# Side-chain changes in a nanobody against a bacterial methyltransferase domain

The target was a bacterial protein containing a methyltransferase domain. Its site combined aromatic side chains, a loop rich in glycine and proline, and several charged residues.

Target sequence: MWENRFATSPDYVFGTAPAQFMVDHRDHLIKGATALAVADGEGRNSVYMAEQGMDVTALEFAPSAIARAHKLASERGVSVEFLQRDIMNEPWPARTYDLVAGIFIQFVGPDGRRQQFQRMKDATKPGGLVMLHGYRPEQLDYGTGGPPNAENMYTEVILRAAFVGWDILVLKEYDREVQEGRGHSGMSALIDLIARKPA

The binder was a nanobody of 118 residues, starting from this sequence: EVQLVESGGGLVQPGGSLTLSCAASGSTIRGMLAAWYRQAPGKKRELVAGISIDGGTNYMDSVKGRFTISRDNAKNSVYLQMNSLRAEDTAVYYCAASAGMSGRMGYWGQGTLVTVSS

All structures and binding effects described here were predicted by computation rather than measured in a laboratory. Numbering runs sequentially along each chain and follows no antibody scheme. Each mutant was compared with the template, the best design up to that point.

## A35W

Predicted affinity fell sharply with A35W. The CDR1 alanine had only grazed target P148, and with tryptophan the binder could not be placed reliably. There was probably no room for an indole ring beside this loop.

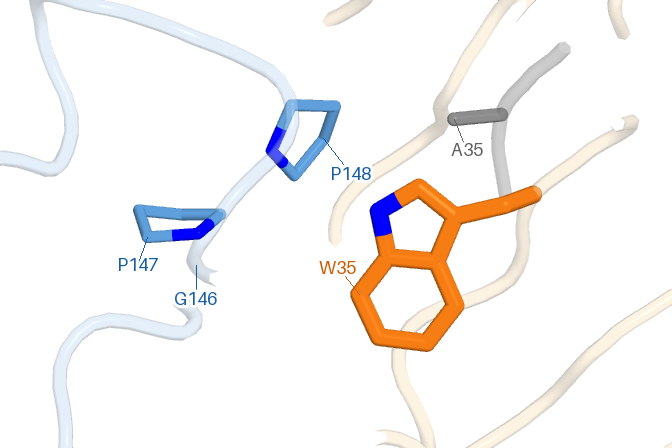
A35W beside target G146, P147 and P148, with the old side chain gray, the new one orange and target residues blue. The close-ups each come from a single predicted structure, whose polar contacts are dashed; the description keeps to bonds found in a majority of the models.

## N58Y

N58Y was computed to be unfavorable. In CDR2, the asparagine had hydrogen-bonded to the backbone of target P148 and rested against N149. Tyrosine lay against target L140, P148 and N149 but lacked the hydrogen bond, a loss that the added packing apparently did not repay.

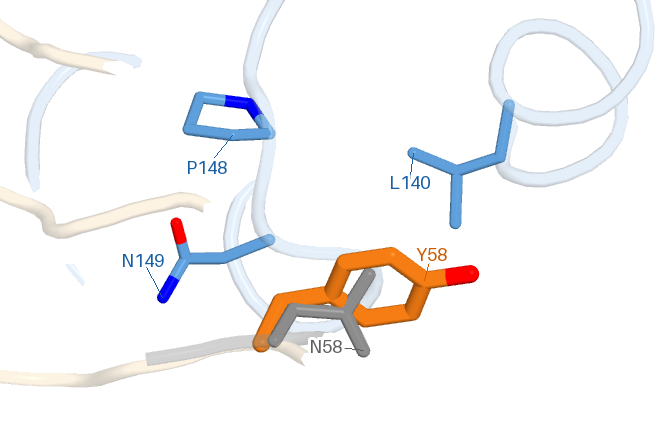
N58Y with target L140, P148 and N149.

## R104L

R104L left predicted affinity about the same. The CDR3 arginine had contacted target F14, F104 and Y135, hydrogen-bonded to Y135 and formed a salt bridge with E180, while lying near the positive R44. Leucine kept the aromatic contacts and added target H184. Relief from charge repulsion may have offset the lost polar bonds. The template kept arginine.

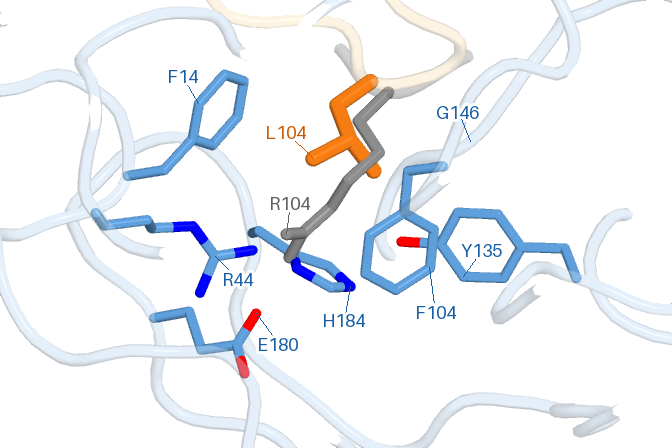
R104L among target F14, R44, F104, Y135, E180 and H184.

## N58F

The computed effect of N58F was neutral. The binder, however, adopted a different pose, with phenylalanine against target V157, R160, A161 and V164 instead of P148 and N149. This mutant therefore said little about how a ring suited the original site, and it was not carried forward.

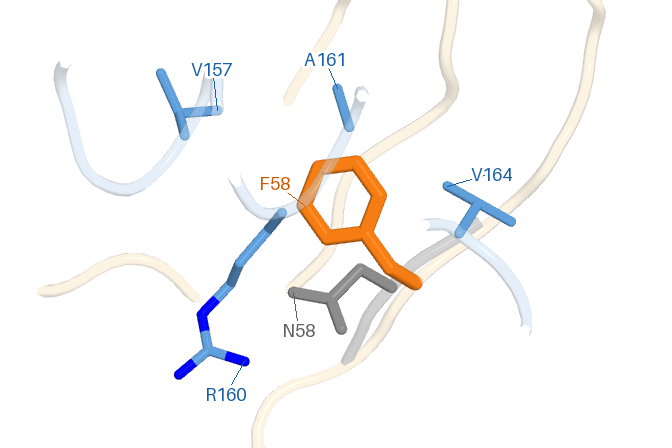
N58F near target V157, R160, A161 and V164, with the old binder laid onto the new pose.

## S102W

S102W was computed to be strongly unfavorable. The CDR3 serine had made only light contact with target F14, F104 and F107, and the mutant had no dependable pose. Light contact need not mean spare room, and tryptophan was likely too large here.

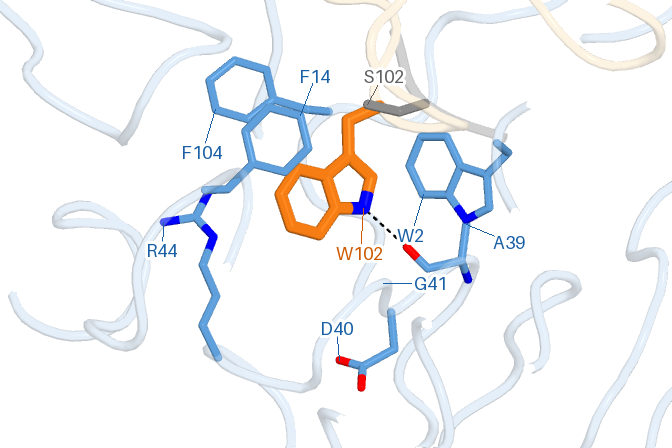
S102W with target W2, F14, A39, D40, G41, R44 and F104.

## N58D

Predicted affinity rose with N58D, and this mutant became the template. Aspartate stayed against target N149, while its hydrogen bond moved from the backbone of P148 to that of A150. A carboxylate is a good acceptor for a backbone NH. Elsewhere, binder A35 settled against target P148, and binder S52 gained hydrogen bonds to target N149 and N152, suggesting a closer fit along this stretch.

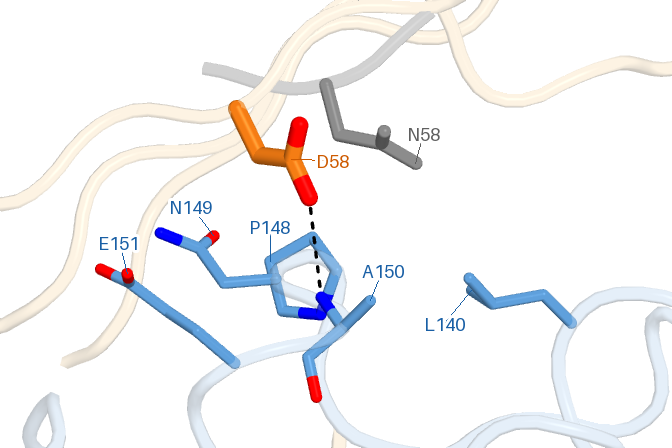
N58D beside target P148, N149, A150 and E151.

## A35S/G103R/R104L

Together, A35S/G103R/R104L caused a large fall in predicted affinity, leaving no reliable pose. In the template, binder A35 had touched target P148, binder G103 had shared a backbone hydrogen bond with target F104, and binder R104 had paired with target E180. Since R104L alone had been neutral on the earlier template, the other two changes were likelier causes, but their effects could not be separated.

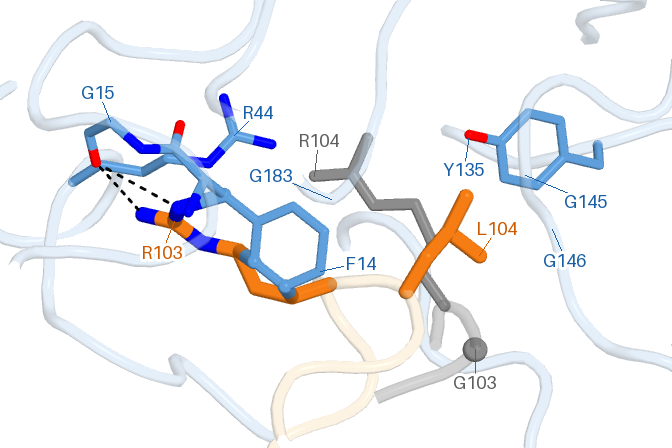
R104L and G103R with target F14, R44, Y135, G145, G146 and G183.

## G103I

G103I lowered predicted affinity steeply. Isoleucine reached target F104, Q106, F107, Y135, G146 and P147, but the glycine's backbone hydrogen bond to F104 disappeared. Although binder R104 gained a bond to the backbone of target E180, binder S52 lost its bonds to target N149 and N152, and binder A99 left target V13. The branched side chain may have distorted CDR3 and shifted its neighbors.

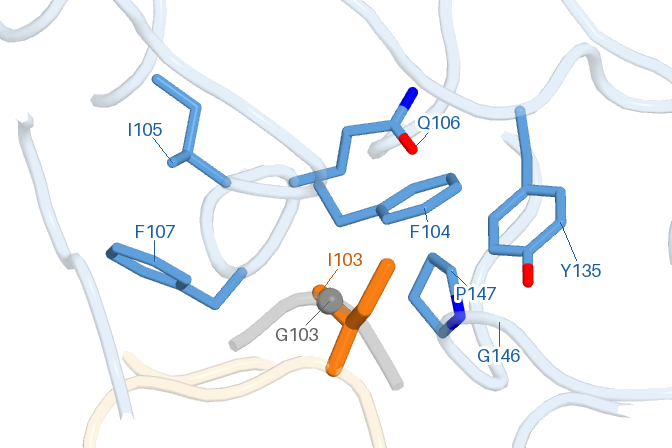
G103I among target F104, Q106, F107, Y135, G146 and P147.

## A35V

With A35V, predicted affinity fell. Valine touched target P148 as alanine had, and binder Y37 and M105 gained contacts around target G143 and G145. Binder S52, however, lost its hydrogen bonds to target N149 and N152. Even modest extra bulk seemed to alter how the target loop sat against the binder.

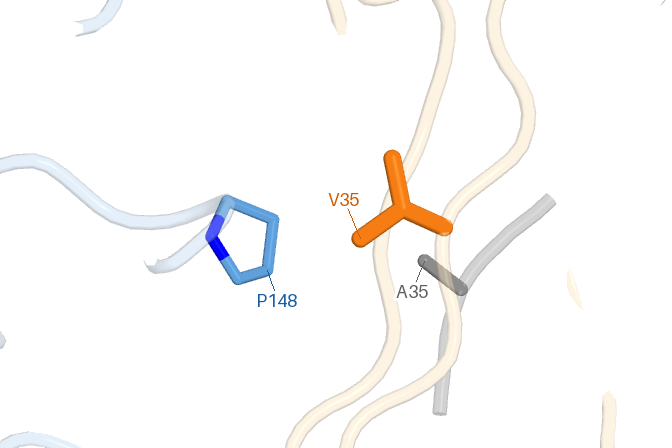
A35V next to target P148.

## A99M

A99M was computed to be favorable and joined N58D in the template. The CDR3 alanine had reached only target V13, whereas methionine extended to F14, G41, E42 and A65 as well. Its long, flexible side chain plausibly filled vacant space. Hydrogen bonds also shifted: binder S52 exchanged target N149 for the backbone of F107, and the backbone of binder M101 lost its bond to target E60.

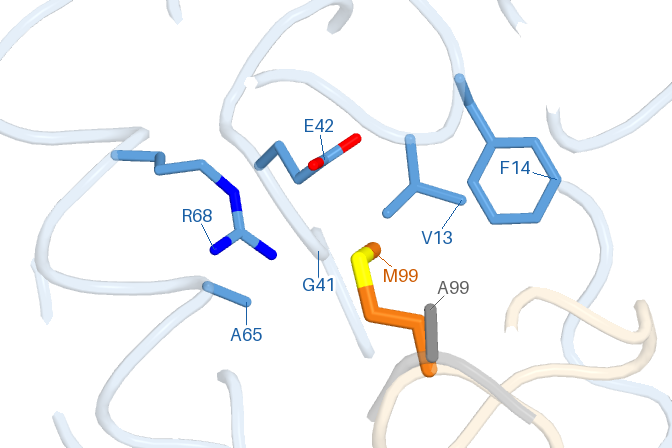
A99M with target V13, F14, G41, E42 and A65.

## L33H/D54I/G106M

Predicted affinity dropped greatly with L33H/D54I/G106M, and the pose became uncertain. Binder L33 had lain against target F107, P147 and P148, while binder D54 had touched target V108 and hydrogen-bonded to the backbone of G109. Binder G106 had made little contact. A polar ring on a hydrophobic patch, a lost hydrogen bond acceptor or added bulk in CDR3 could each have contributed.

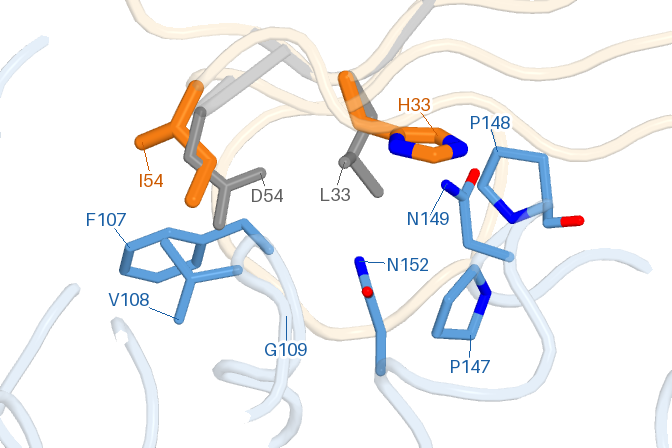
L33H and D54I near target F107, V108, G109, P147 and P148, with the mutant laid onto the template's pose.

## G100R

G100R made no appreciable difference to predicted affinity and was not kept. The CDR3 glycine had skimmed target E60 and A62, and arginine lay against F61. Meanwhile, binder R30 lost its own contact with target F61 and its salt bridge to D86. Along with other shifts, this suggested that gains and losses had canceled.

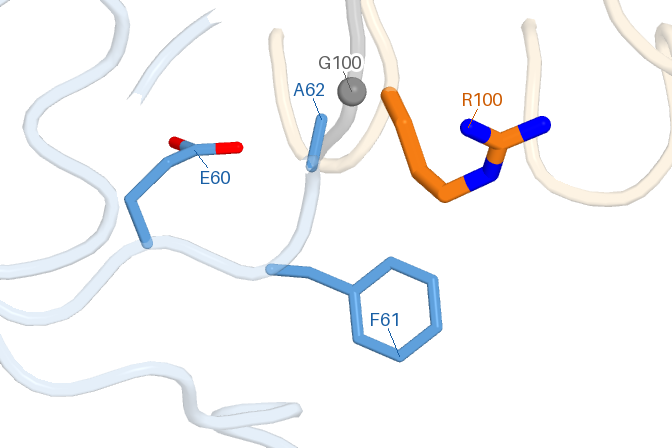
G100R beside target E60, F61 and A62.

## L33I

The change L33I was computed to be unfavorable. Isoleucine preserved the CDR1 leucine's contacts with target F107 and P148 but no longer reached P147. The two side chains have the same size and similar hydrophobicity, so the position of the branch probably mattered.

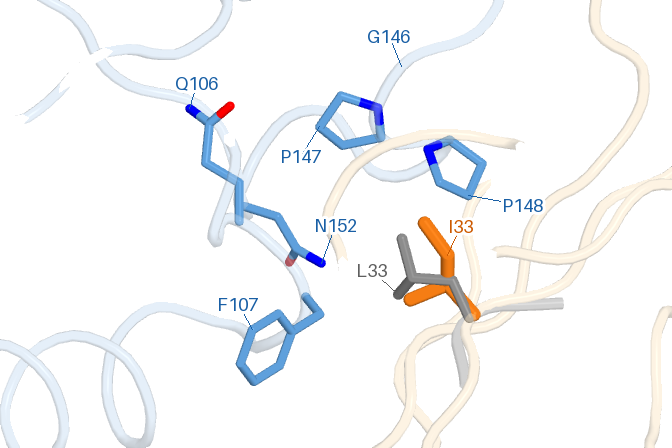
L33I with target F107, P147 and P148.

## A35I

A35I brought a steep fall in predicted affinity. Alanine had fitted against target P148, but isoleucine gave no trustworthy pose. Taken with valine and tryptophan, this pointed to a tight space that tolerated larger side chains poorly.

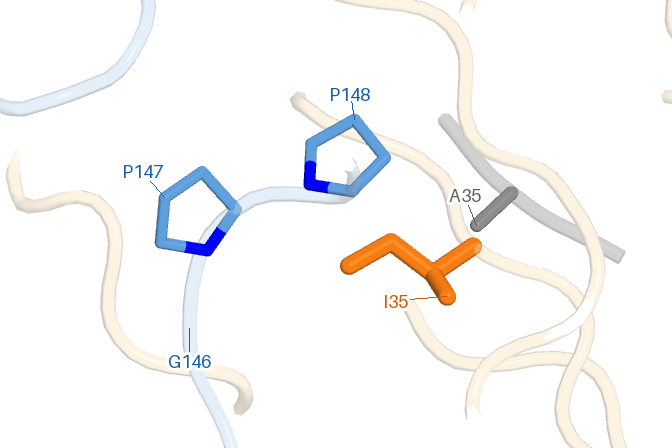
A35I beside target G146, P147 and P148.

## R104Q

Predicted affinity held roughly steady with R104Q. Glutamine stayed against target F14, F104 and Y135, and hydrogen bonds to Y135 and E180 replaced the salt bridge. As with leucine, removing the charge gave up attraction to target E180 but also removed repulsion from R44, perhaps an even trade. Arginine again remained in the template.

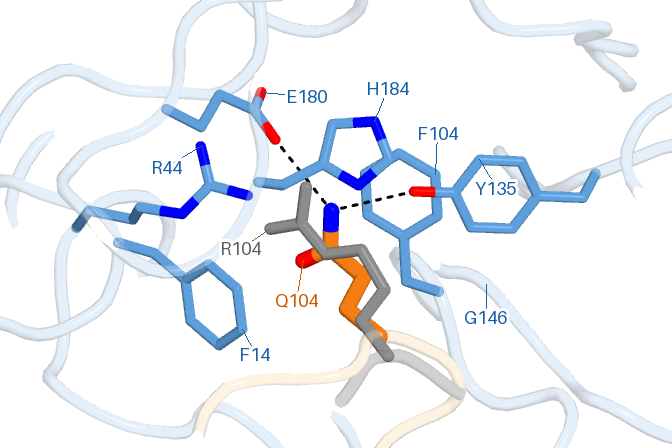
R104Q among target F14, R44, F104, Y135 and E180.

## I53A/T57A/M105L

I53A/T57A/M105L raised predicted affinity, and all three changes entered the template. In CDR2, I53 had rested on target F107 and V108; alanine kept the F107 contact and added a hydrogen bond between their backbones, perhaps by allowing a closer approach. Binder position 57 only brushed target N149 before and after. In CDR3, leucine gave up the contact of M105 with target P148. Binder T28 and M101 gained contacts with target F61 and A39, respectively, while binder S52 traded its hydrogen bonds for contact with target V108. No single change could be credited.

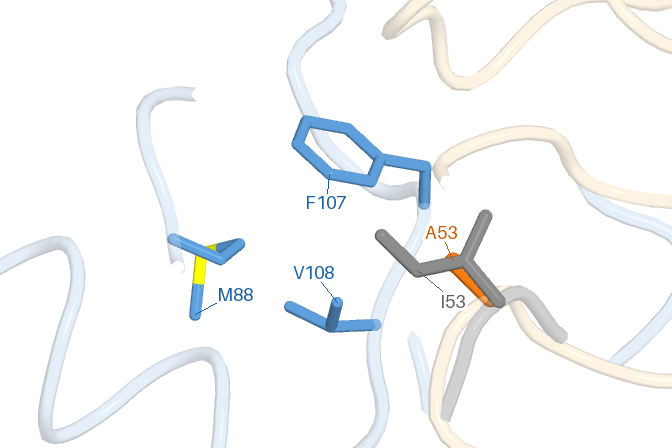
I53A with target M88, F107 and V108.

## D58N/R104L/G106Q

The combination D58N/R104L/G106Q was computed to be highly unfavorable. Binder N58 stayed against target N149 and added hydrogen bonds to it and to the backbone of P148. Binder L104 kept its aromatic neighbors but lost the salt bridge to target E180, and binder Q106 pressed against target V13 and F14, which glycine had scarcely reached. These contacts did not explain so large a fall, though reversing the favorable N58D may have contributed.

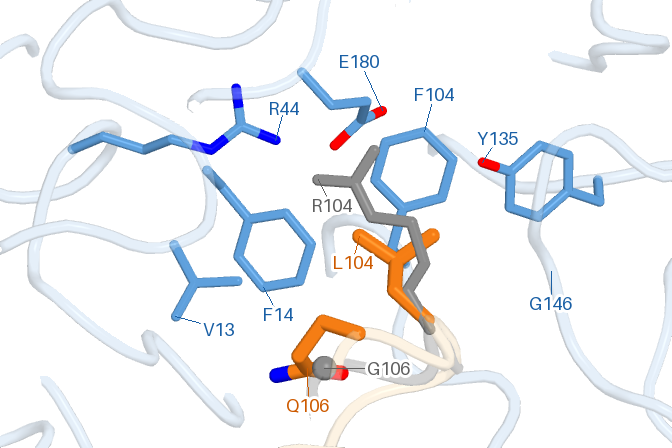
R104L and G106Q with target V13, F14, R44, F104, Y135 and E180.

## The final design and what the target favored

The best design carried I53A/T57A/N58D/A99M/M105L. Its predicted affinity was far above that of the start, and its interface was modeled with confidence.

Final sequence: EVQLVESGGGLVQPGGSLTLSCAASGSTIRGMLAAWYRQAPGKKRELVAGISADGGADYMDSVKGRFTISRDNAKNSVYLQMNSLRAEDTAVYYCAASMGMSGRLGYWGQGTLVTVSS

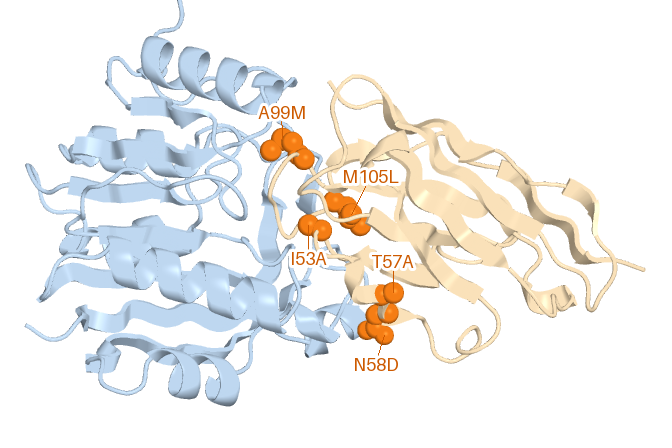
The final complex, with the target pale blue, the binder pale orange and side chains that differ from the start as orange spheres.

The predictions favored a largely hydrophobic interface. In CDR3, long, flexible side chains suited the site, with binder M99 against target V13 and F14 and binder M101, which was never varied, against target F61, I87 and F107. Binder position 104 accepted arginine, leucine or glutamine, so reaching target F14, F104 and Y135 seemed to matter more than charge. Against target P147 and P148, the preferred binder residues were leucine at 33 and alanine at 35.

In CDR2, the predictions favored aspartate at 58 beside target N149, and the best design had binder A53 and D54 hydrogen-bonded to the target backbone at F107 and G109. Binder A53, A57 and L105 were supported only as a set. Glycine was preferred at binder position 103, where it bonded to the backbone of target F104. The predictions argued against bulk at binder positions 35, 102 and 103, isoleucine at 33 and tyrosine at 58.